# Mutating a minibinder against an MmcQ-like protein

The target was an MmcQ-like protein from Alphaproteobacteria.

Target sequence: MPEAKEDYPFGPDVQVFKIKDKLFAILTKRQGTHRINLKCHPEEALILREIFKDVIPGYHMNKMHWNTVILNNSIPDEEIKRMIDRSYCLVVKKLKKKIREVLEIKHGHKKVFNSFSSPWV

Starting binder sequence: QNYSVYNIKSYSEFLQRMKRAFGDEIDEKLKKYEKSLKKLFKVLLKAKGERKIDVVVAIRQGLEDDDLDFVLSQ

The predicted pose of the binder on its target:
């Protein structure tokens, strides 16, 4: 994901991922398993929680808010990658137009907007 | 110094970590949510084990979404 930056503001067990200082993912390390919190379209979030037991409600379930994905190998890696891509695209979509255009010029439309055609972005 | 979420003991240390988490918006958010942040820090101190992770994640997301008062209601 172009220009994604990571940081550990609360130590090694809480890793945040940002694009242009906007949060799109939080990876947490727990005893026993990892979790990733992702932004998700509210309608997709409901569908994902019906399909996958290990997708559970995050914060602010009534808007474009956070889903929690428990990473215990029950969800295929490619599906998790698509969820991360959609979260990244949701955040990029809300960036100022000038910033989005610079990202597109530097990295190409396909890499920045990979999931943009999705009905859930 | 140990940077673990489990070893945050003071409000000033907690704020230092929050400031690192945000770019240019941090001063405005800290001013807006000062009372809520102090209350949530007390929740963080009382939380045991991995619930501390849950609390810091909730605070980080609430600040990002500019809705920390909703987090406090949880």
């Amino acid at each position: 994901m172009p220009e994604a930056k990571e940081d550990y503001p609360f130590g090694p067990d809480v890793q945040v991922f940002k694009i242009k200082d906007k949060l799109f993912a939080i990876l947490t390390k727990r005893q026993g398993t990892h979790r990733i919190n992702l932004k998700c379209h509210p309608e997709e979030a409901l569908i994902l929680r019906e399909i996958f037991k290990d997708v559970i409600p995050g914060y602010h379930m009534n808007k474009m808010h956070w889903n929690t994905v428990i990473l215990n190998n029950s969800i295929p890696d490619e599906e998790i990658k698509r969820m991360i891509d959609r979260s990244y695209c949701l955040v990029v979509k809300k960036l100022k137009k000038k910033i989005r255009e610079v990202l597109e010029i530097k990295h190409g439309h396909k890499k920045v907007f990979n999931s943009f055609s999705s009905p859930w972005v | 110094q140990n940077y673990s979420v489990y070893n945050i003991k003071s409000y000033s240390e907690f704020l230092q970590r929050m400031k690192r988490a945000f770019g240019d918006e941090i001063d405005e958010k800290l001013k807006k949510y000062e009372k809520s942040l102090k209350k949530l820090f007390k929740v963080l101190l009382k939380a045991k084990g991995e619930r501390k992770i849950d609390v810091v994640v909730a605070i980080r997301q609430g600040l990002e979404d500019d809705d920390l008062d909703f987090v406090l209601s949880q």

All structures were computed models, and all binding outcomes were predictions rather than measurements.

## E64Q

Binder E64, in helix 3, lay against target L23 and hydrogen-bonded to its backbone. In the E64Q mutant, the predicted hold on the target was essentially unchanged, so the starting design stayed. Glutamine kept both interactions and also touched target K22, suggesting that the negative charge was dispensable.

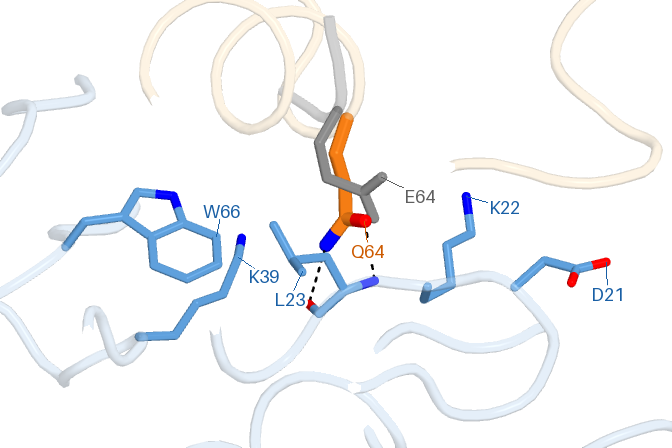
E64Q, with the old side chain gray, the new one orange, and target residues, including K22 and L23, blue. These views use one predicted model apiece and draw its polar contacts as dashes; some don't hold up in repeat predictions, and the text doesn't count them.

## Q61E

Binder Q61, in helix 3, hydrogen-bonded to target N37 and touched I26, Y59 and W66. With Q61E, the binder was predicted to grip about as well, and the mutation was set aside. Glutamate added hydrogen bonds to the target backbone at Y59 and H60 but left I26, perhaps an even trade.

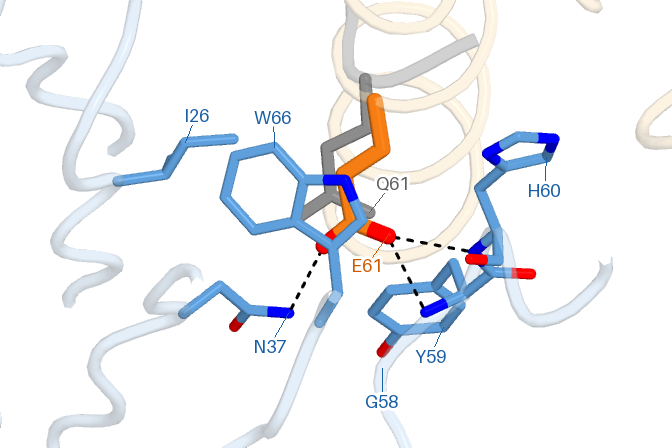
Q61E among target N37, Y59, H60 and W66.

## R17W

Binder R17, in helix 1, rested against target loop residues P9 and F10. The computed verdict on R17W was little change in binding, so arginine stayed. Tryptophan touched only target F10, and its large ring apparently offered no net advantage.

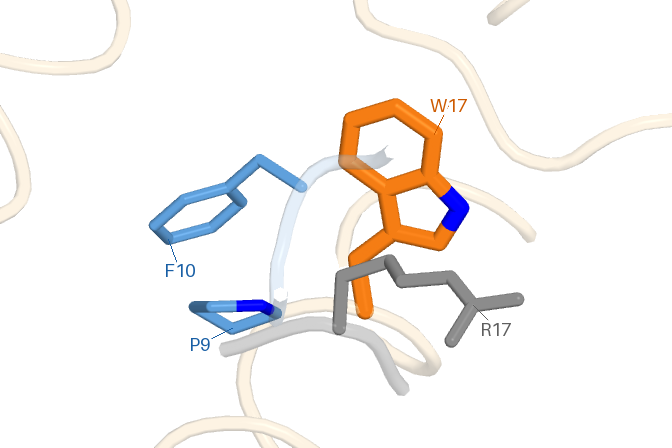
R17W beside target P9 and F10.

## Q61H

Histidine replaced binder Q61, the hydrogen-bond partner of target N37. Against the best design so far, the predicted outcome was a wash, and Q61 remained. Histidine reproduced that bond and the contacts with target I26, Y59 and W66, probably because a ring nitrogen could stand in for the amide.

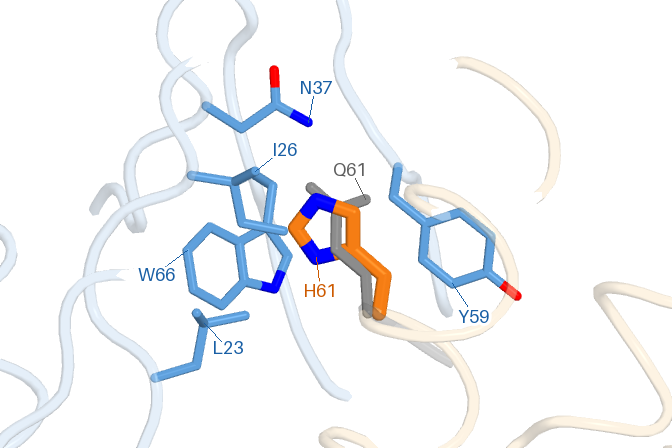
Q61H among target I26, N37, Y59 and W66.

## Q61R

Binder Q61, beside target N37, next became the longer, positively charged arginine. The predicted consequence was preserved binding, and the mutation was not adopted. Arginine still touched target I26, Y59 and W66 but hydrogen-bonded to the G58 backbone instead of N37, suggesting some freedom in the polar partner.

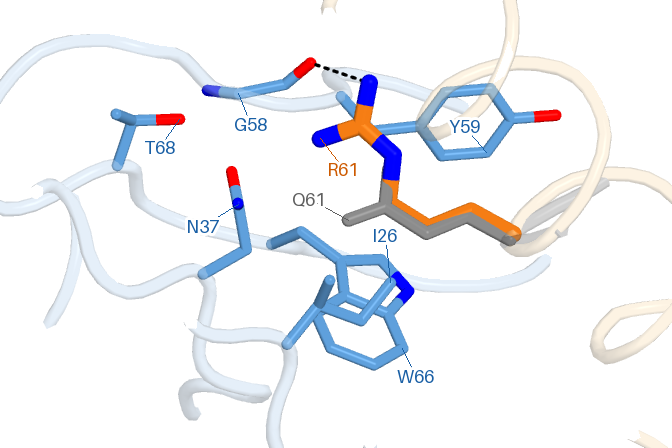
Q61R near target N37, G58, Y59 and W66.

## R20Q

Binder R20, in helix 1, formed a salt bridge with target D7. The modeled effect of R20Q was favorable for binding, and this mutant became the best design so far. Glutamine only grazed target D7 and K18, while binder I8 gained contact with target F10, and binder E64 with target K22. A better fit elsewhere may have outweighed the lost salt bridge.

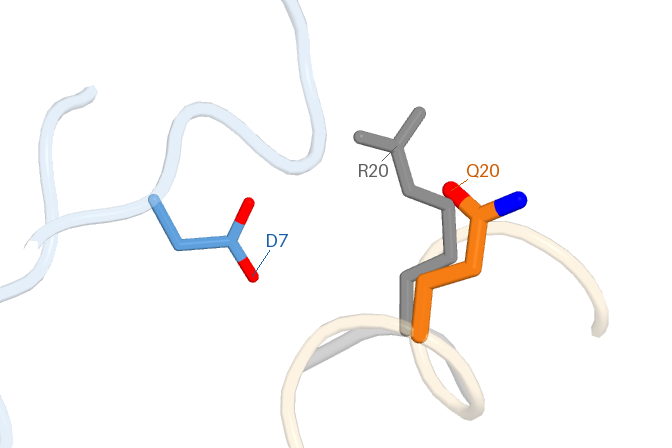
R20Q beside target D7.

## E64A

Binder E64 now touched target K22 and L23 and hydrogen-bonded to the L23 backbone. In the E64A mutant, the predicted hold was weaker, so glutamate stayed. Alanine retained only contact with target L23, and the missing reach and hydrogen bond probably both mattered.

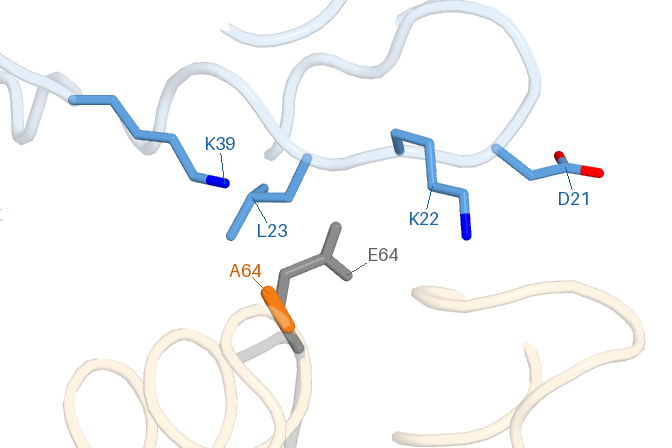
E64A near target K22, L23 and K39.

## E50R

Binder E50, in helix 3, lay against target R30 and Q31 and hydrogen-bonded to the Q31 backbone. With E50R, the binder was predicted to grip far worse, and the mutation was discarded. Arginine lost target Q31 and remained against R30, where like charges probably repelled.

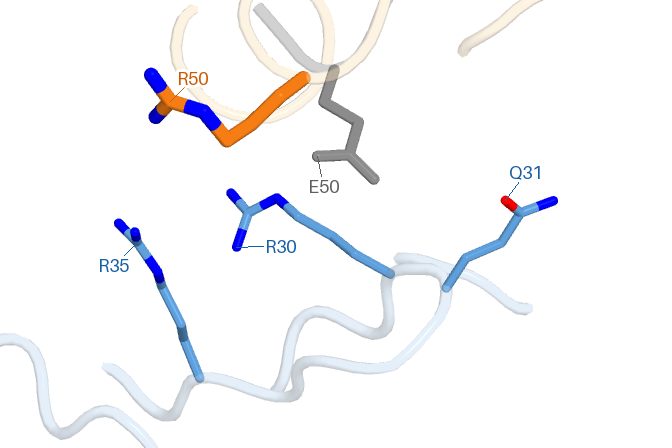
E50R near target R30, Q31 and R35.

## I53M

Binder I53, in helix 3, sat against target strand residues T28 and R30. The computed verdict on I53M was reduced binding, so isoleucine stayed. Methionine kept those neighbors and also reached target V14 and K29. The wider contact did not explain the loss, although ordering a more flexible side chain may have carried a cost.

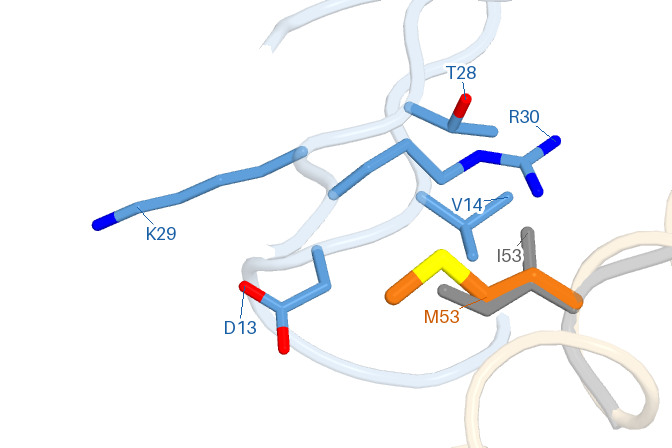
I53M among target V14, T28, K29 and R30.

## A58L

Binder A58, in helix 3, scarcely reached target Y59. Compared with the best design so far, A58L was a predicted loss and was dropped. Leucine made fuller contact with the tyrosine, but its bulk may have been hard to accommodate.

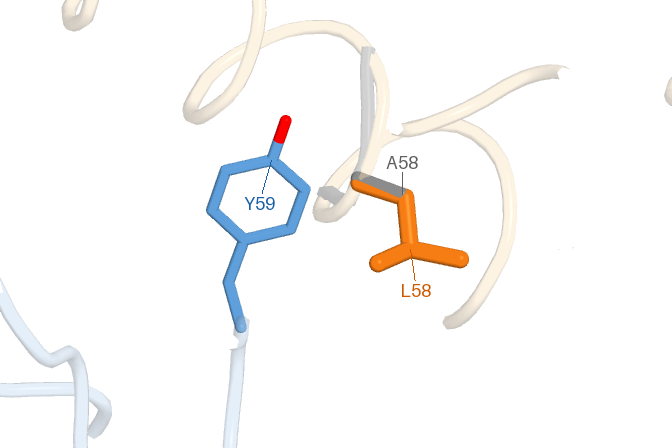
A58L beside target Y59.

## D54K

Binder D54, in helix 3, formed a salt bridge with target R30. The predicted consequence of D54K was greatly weakened binding, and aspartate was retained. The mutant could not be placed reliably on the target, leaving its contacts unknown. Turning attraction to target R30 into repulsion was a plausible cause.

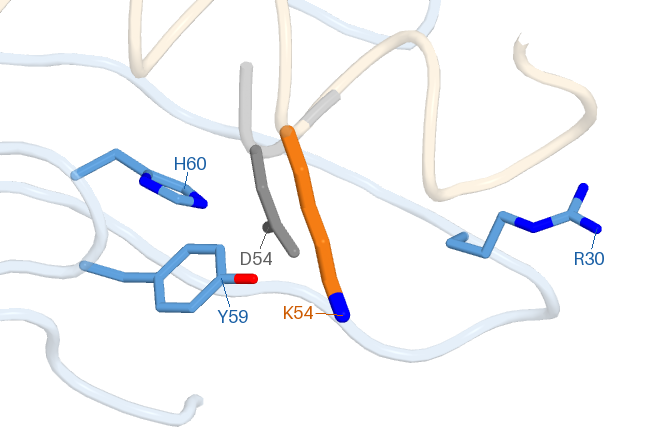
D54K with target R30, Y59 and H60.

## R17L

In the best design so far, binder R17 touched target F10. The modeled effect of R17L was unfavorable for binding, so it was not kept. Leucine still met target F10, but binder I8 and F14 lost contact with that ring, and binder A21 lost a backbone hydrogen bond to target K18. The penalty may therefore have been indirect.

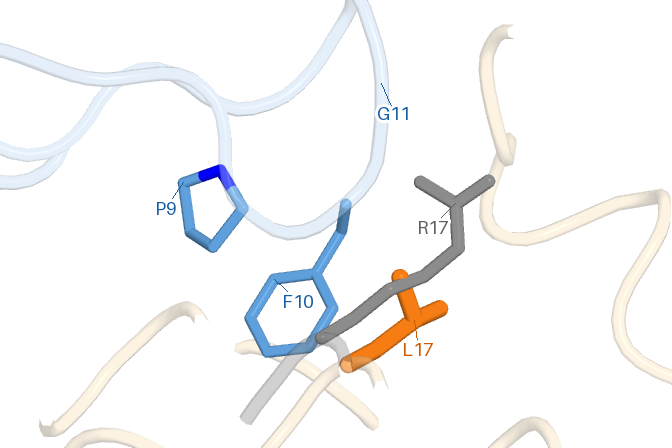
R17L beside target P9, F10 and G11.

## Q61Y

Binder Q61 at this stage touched target I26 and W66 and hydrogen-bonded to N37. In the Q61Y mutant, the predicted hold was weaker, and glutamine stayed. Tyrosine kept these interactions and added target L23 and Y59, but binder E64 lost contact with target K22, and binder D65 lost its salt bridge to target K39. The large, rigid ring may have displaced its neighbors in a way that smaller histidine and flexible arginine had not.

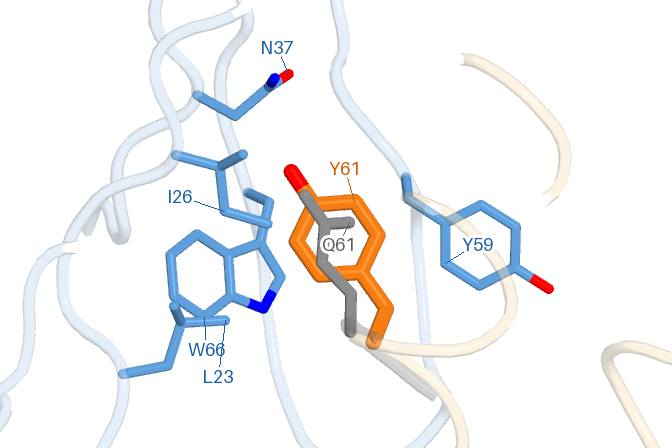
Q61Y among target L23, I26, N37, Y59 and W66.

## Q74F

Q74, the binder's C-terminal residue, leaned on target Y59. With Q74F, the predicted grip was about the same, and the mutation was left out. Phenylalanine met the same tyrosine, apparently gaining little from the aromatic pairing.

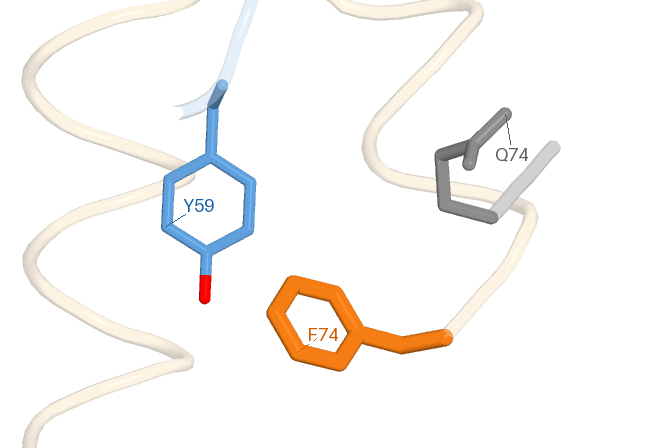
Q74F beside target Y59, with the old binder superimposed on the new pose.

## E64L

Leucine replaced binder E64, which touched target K22 and L23 and hydrogen-bonded to the L23 backbone. The computed verdict was sharply reduced binding, so E64 remained. No dependable arrangement of the complex emerged. Taken with the glutamine and alanine mutants, this suggested that the site favored a long, hydrogen-bonding side chain and tolerated nonpolar bulk poorly.

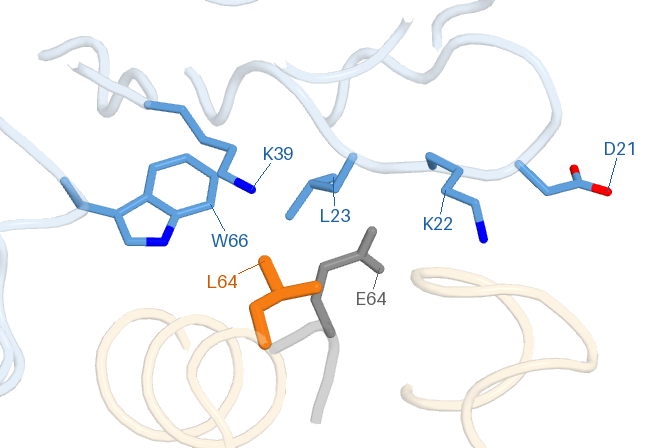
E64L with target K22, L23, K39 and W66.

## R60L

Binder R60, in helix 3, lay across target L23 and I26. Relative to the best design so far, R60L was a predicted gain and was carried forward with R20Q. Leucine kept both hydrophobic partners and probably suited them better than a charged residue did. Binder F22 also gained contact with target L23, and binder Q20 with target P9 and K18, although binder Q61 left target I26.

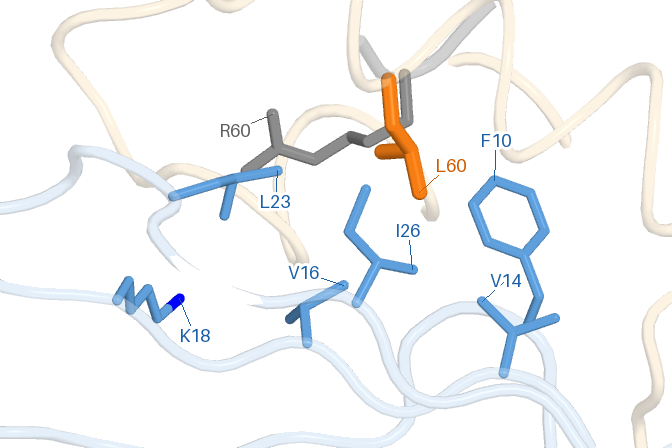
R60L among target F10, V16, L23 and I26.

## R17G

Binder R17 now touched both P9 and F10 of the target. The predicted consequence of R17G was strengthened binding, and it joined the retained mutations. Glycine hardly reached either residue, while binder V5 gained contact with target V14, and binder D24 formed a backbone hydrogen bond to target D21 despite their like charges. Removing the side chain may have let the binder settle differently. Size alone was no explanation, since in earlier backgrounds tryptophan had been tolerated and leucine had not.

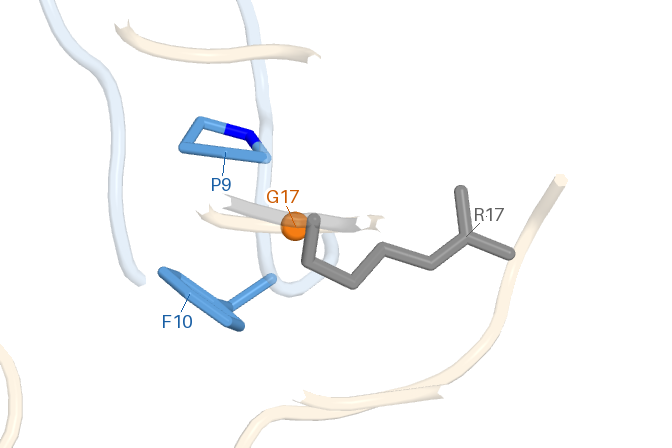
R17G beside target P9 and F10.

## Y3H

Binder Y3, in the N-terminal loop, touched target F10. The modeled effect of Y3H was roughly neutral for binding, so tyrosine stayed. Histidine made a backbone-to-backbone hydrogen bond with target G11, while target F10 gained binder F14 as a neighbor and lost its packing against binder V5. These changes may have canceled out.

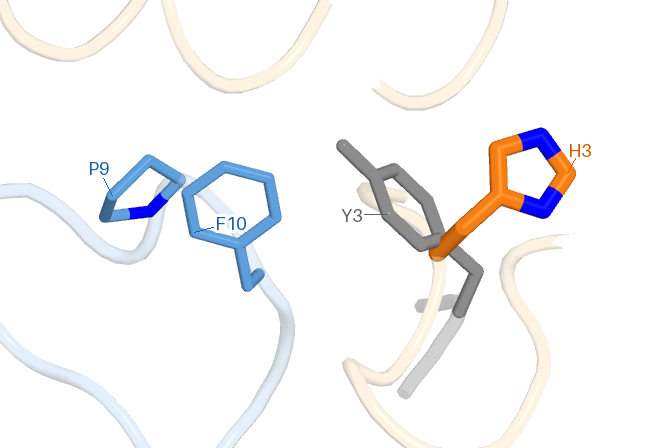
Y3H beside target P9 and F10.

## The final design: R17G/R20Q/R60L

The best design overall carried R17G/R20Q/R60L. It was predicted to bind far better than the start, and its interface was modeled with confidence.

Final binder sequence: QNYSVYNIKSYSEFLQGMKQAFGDEIDEKLKKYEKSLKKLFKVLLKAKGERKIDVVVAILQGLEDDDLDFVLSQ

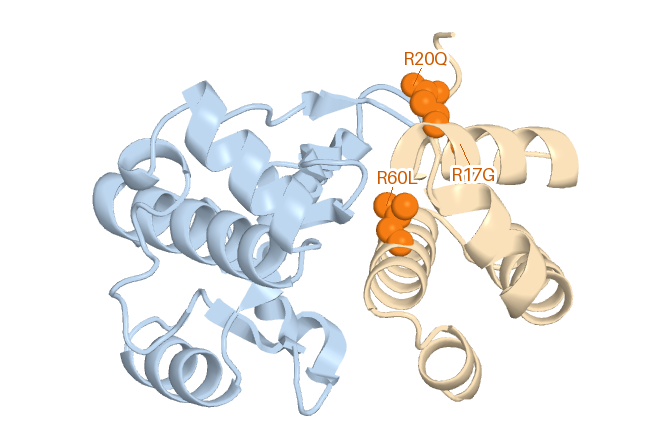
The final complex, with the target pale blue, the binder pale orange, and the side changes from R17G/R20Q/R60L marked by orange spheres.

## What the predictions favored

Binder helix 3 carried much of the interface. The predictions favored acidic residues at binder positions 50 and 54, beside target R30, and a long hydrogen-bonding residue at 64, facing the target L23 backbone. Between them, they favored isoleucine at binder 53, small alanine at 58, and leucine at 60 against target L23 and I26. Binder 61 accepted glutamine, glutamate, histidine or arginine.

Target F10 was surrounded by binder Y3, V5, I8, M18 and V56, although most of these went untested. Nearby, the predictions favored glycine at binder 17 and glutamine at 20.

The changes to avoid most, by prediction, were positive charges near target R30 and leucine at binder 64. Alanine at 64, leucine at 17 or 58, methionine at 53 and tyrosine at 61 were also disfavored in the binder, even where the new side chain touched more of the target.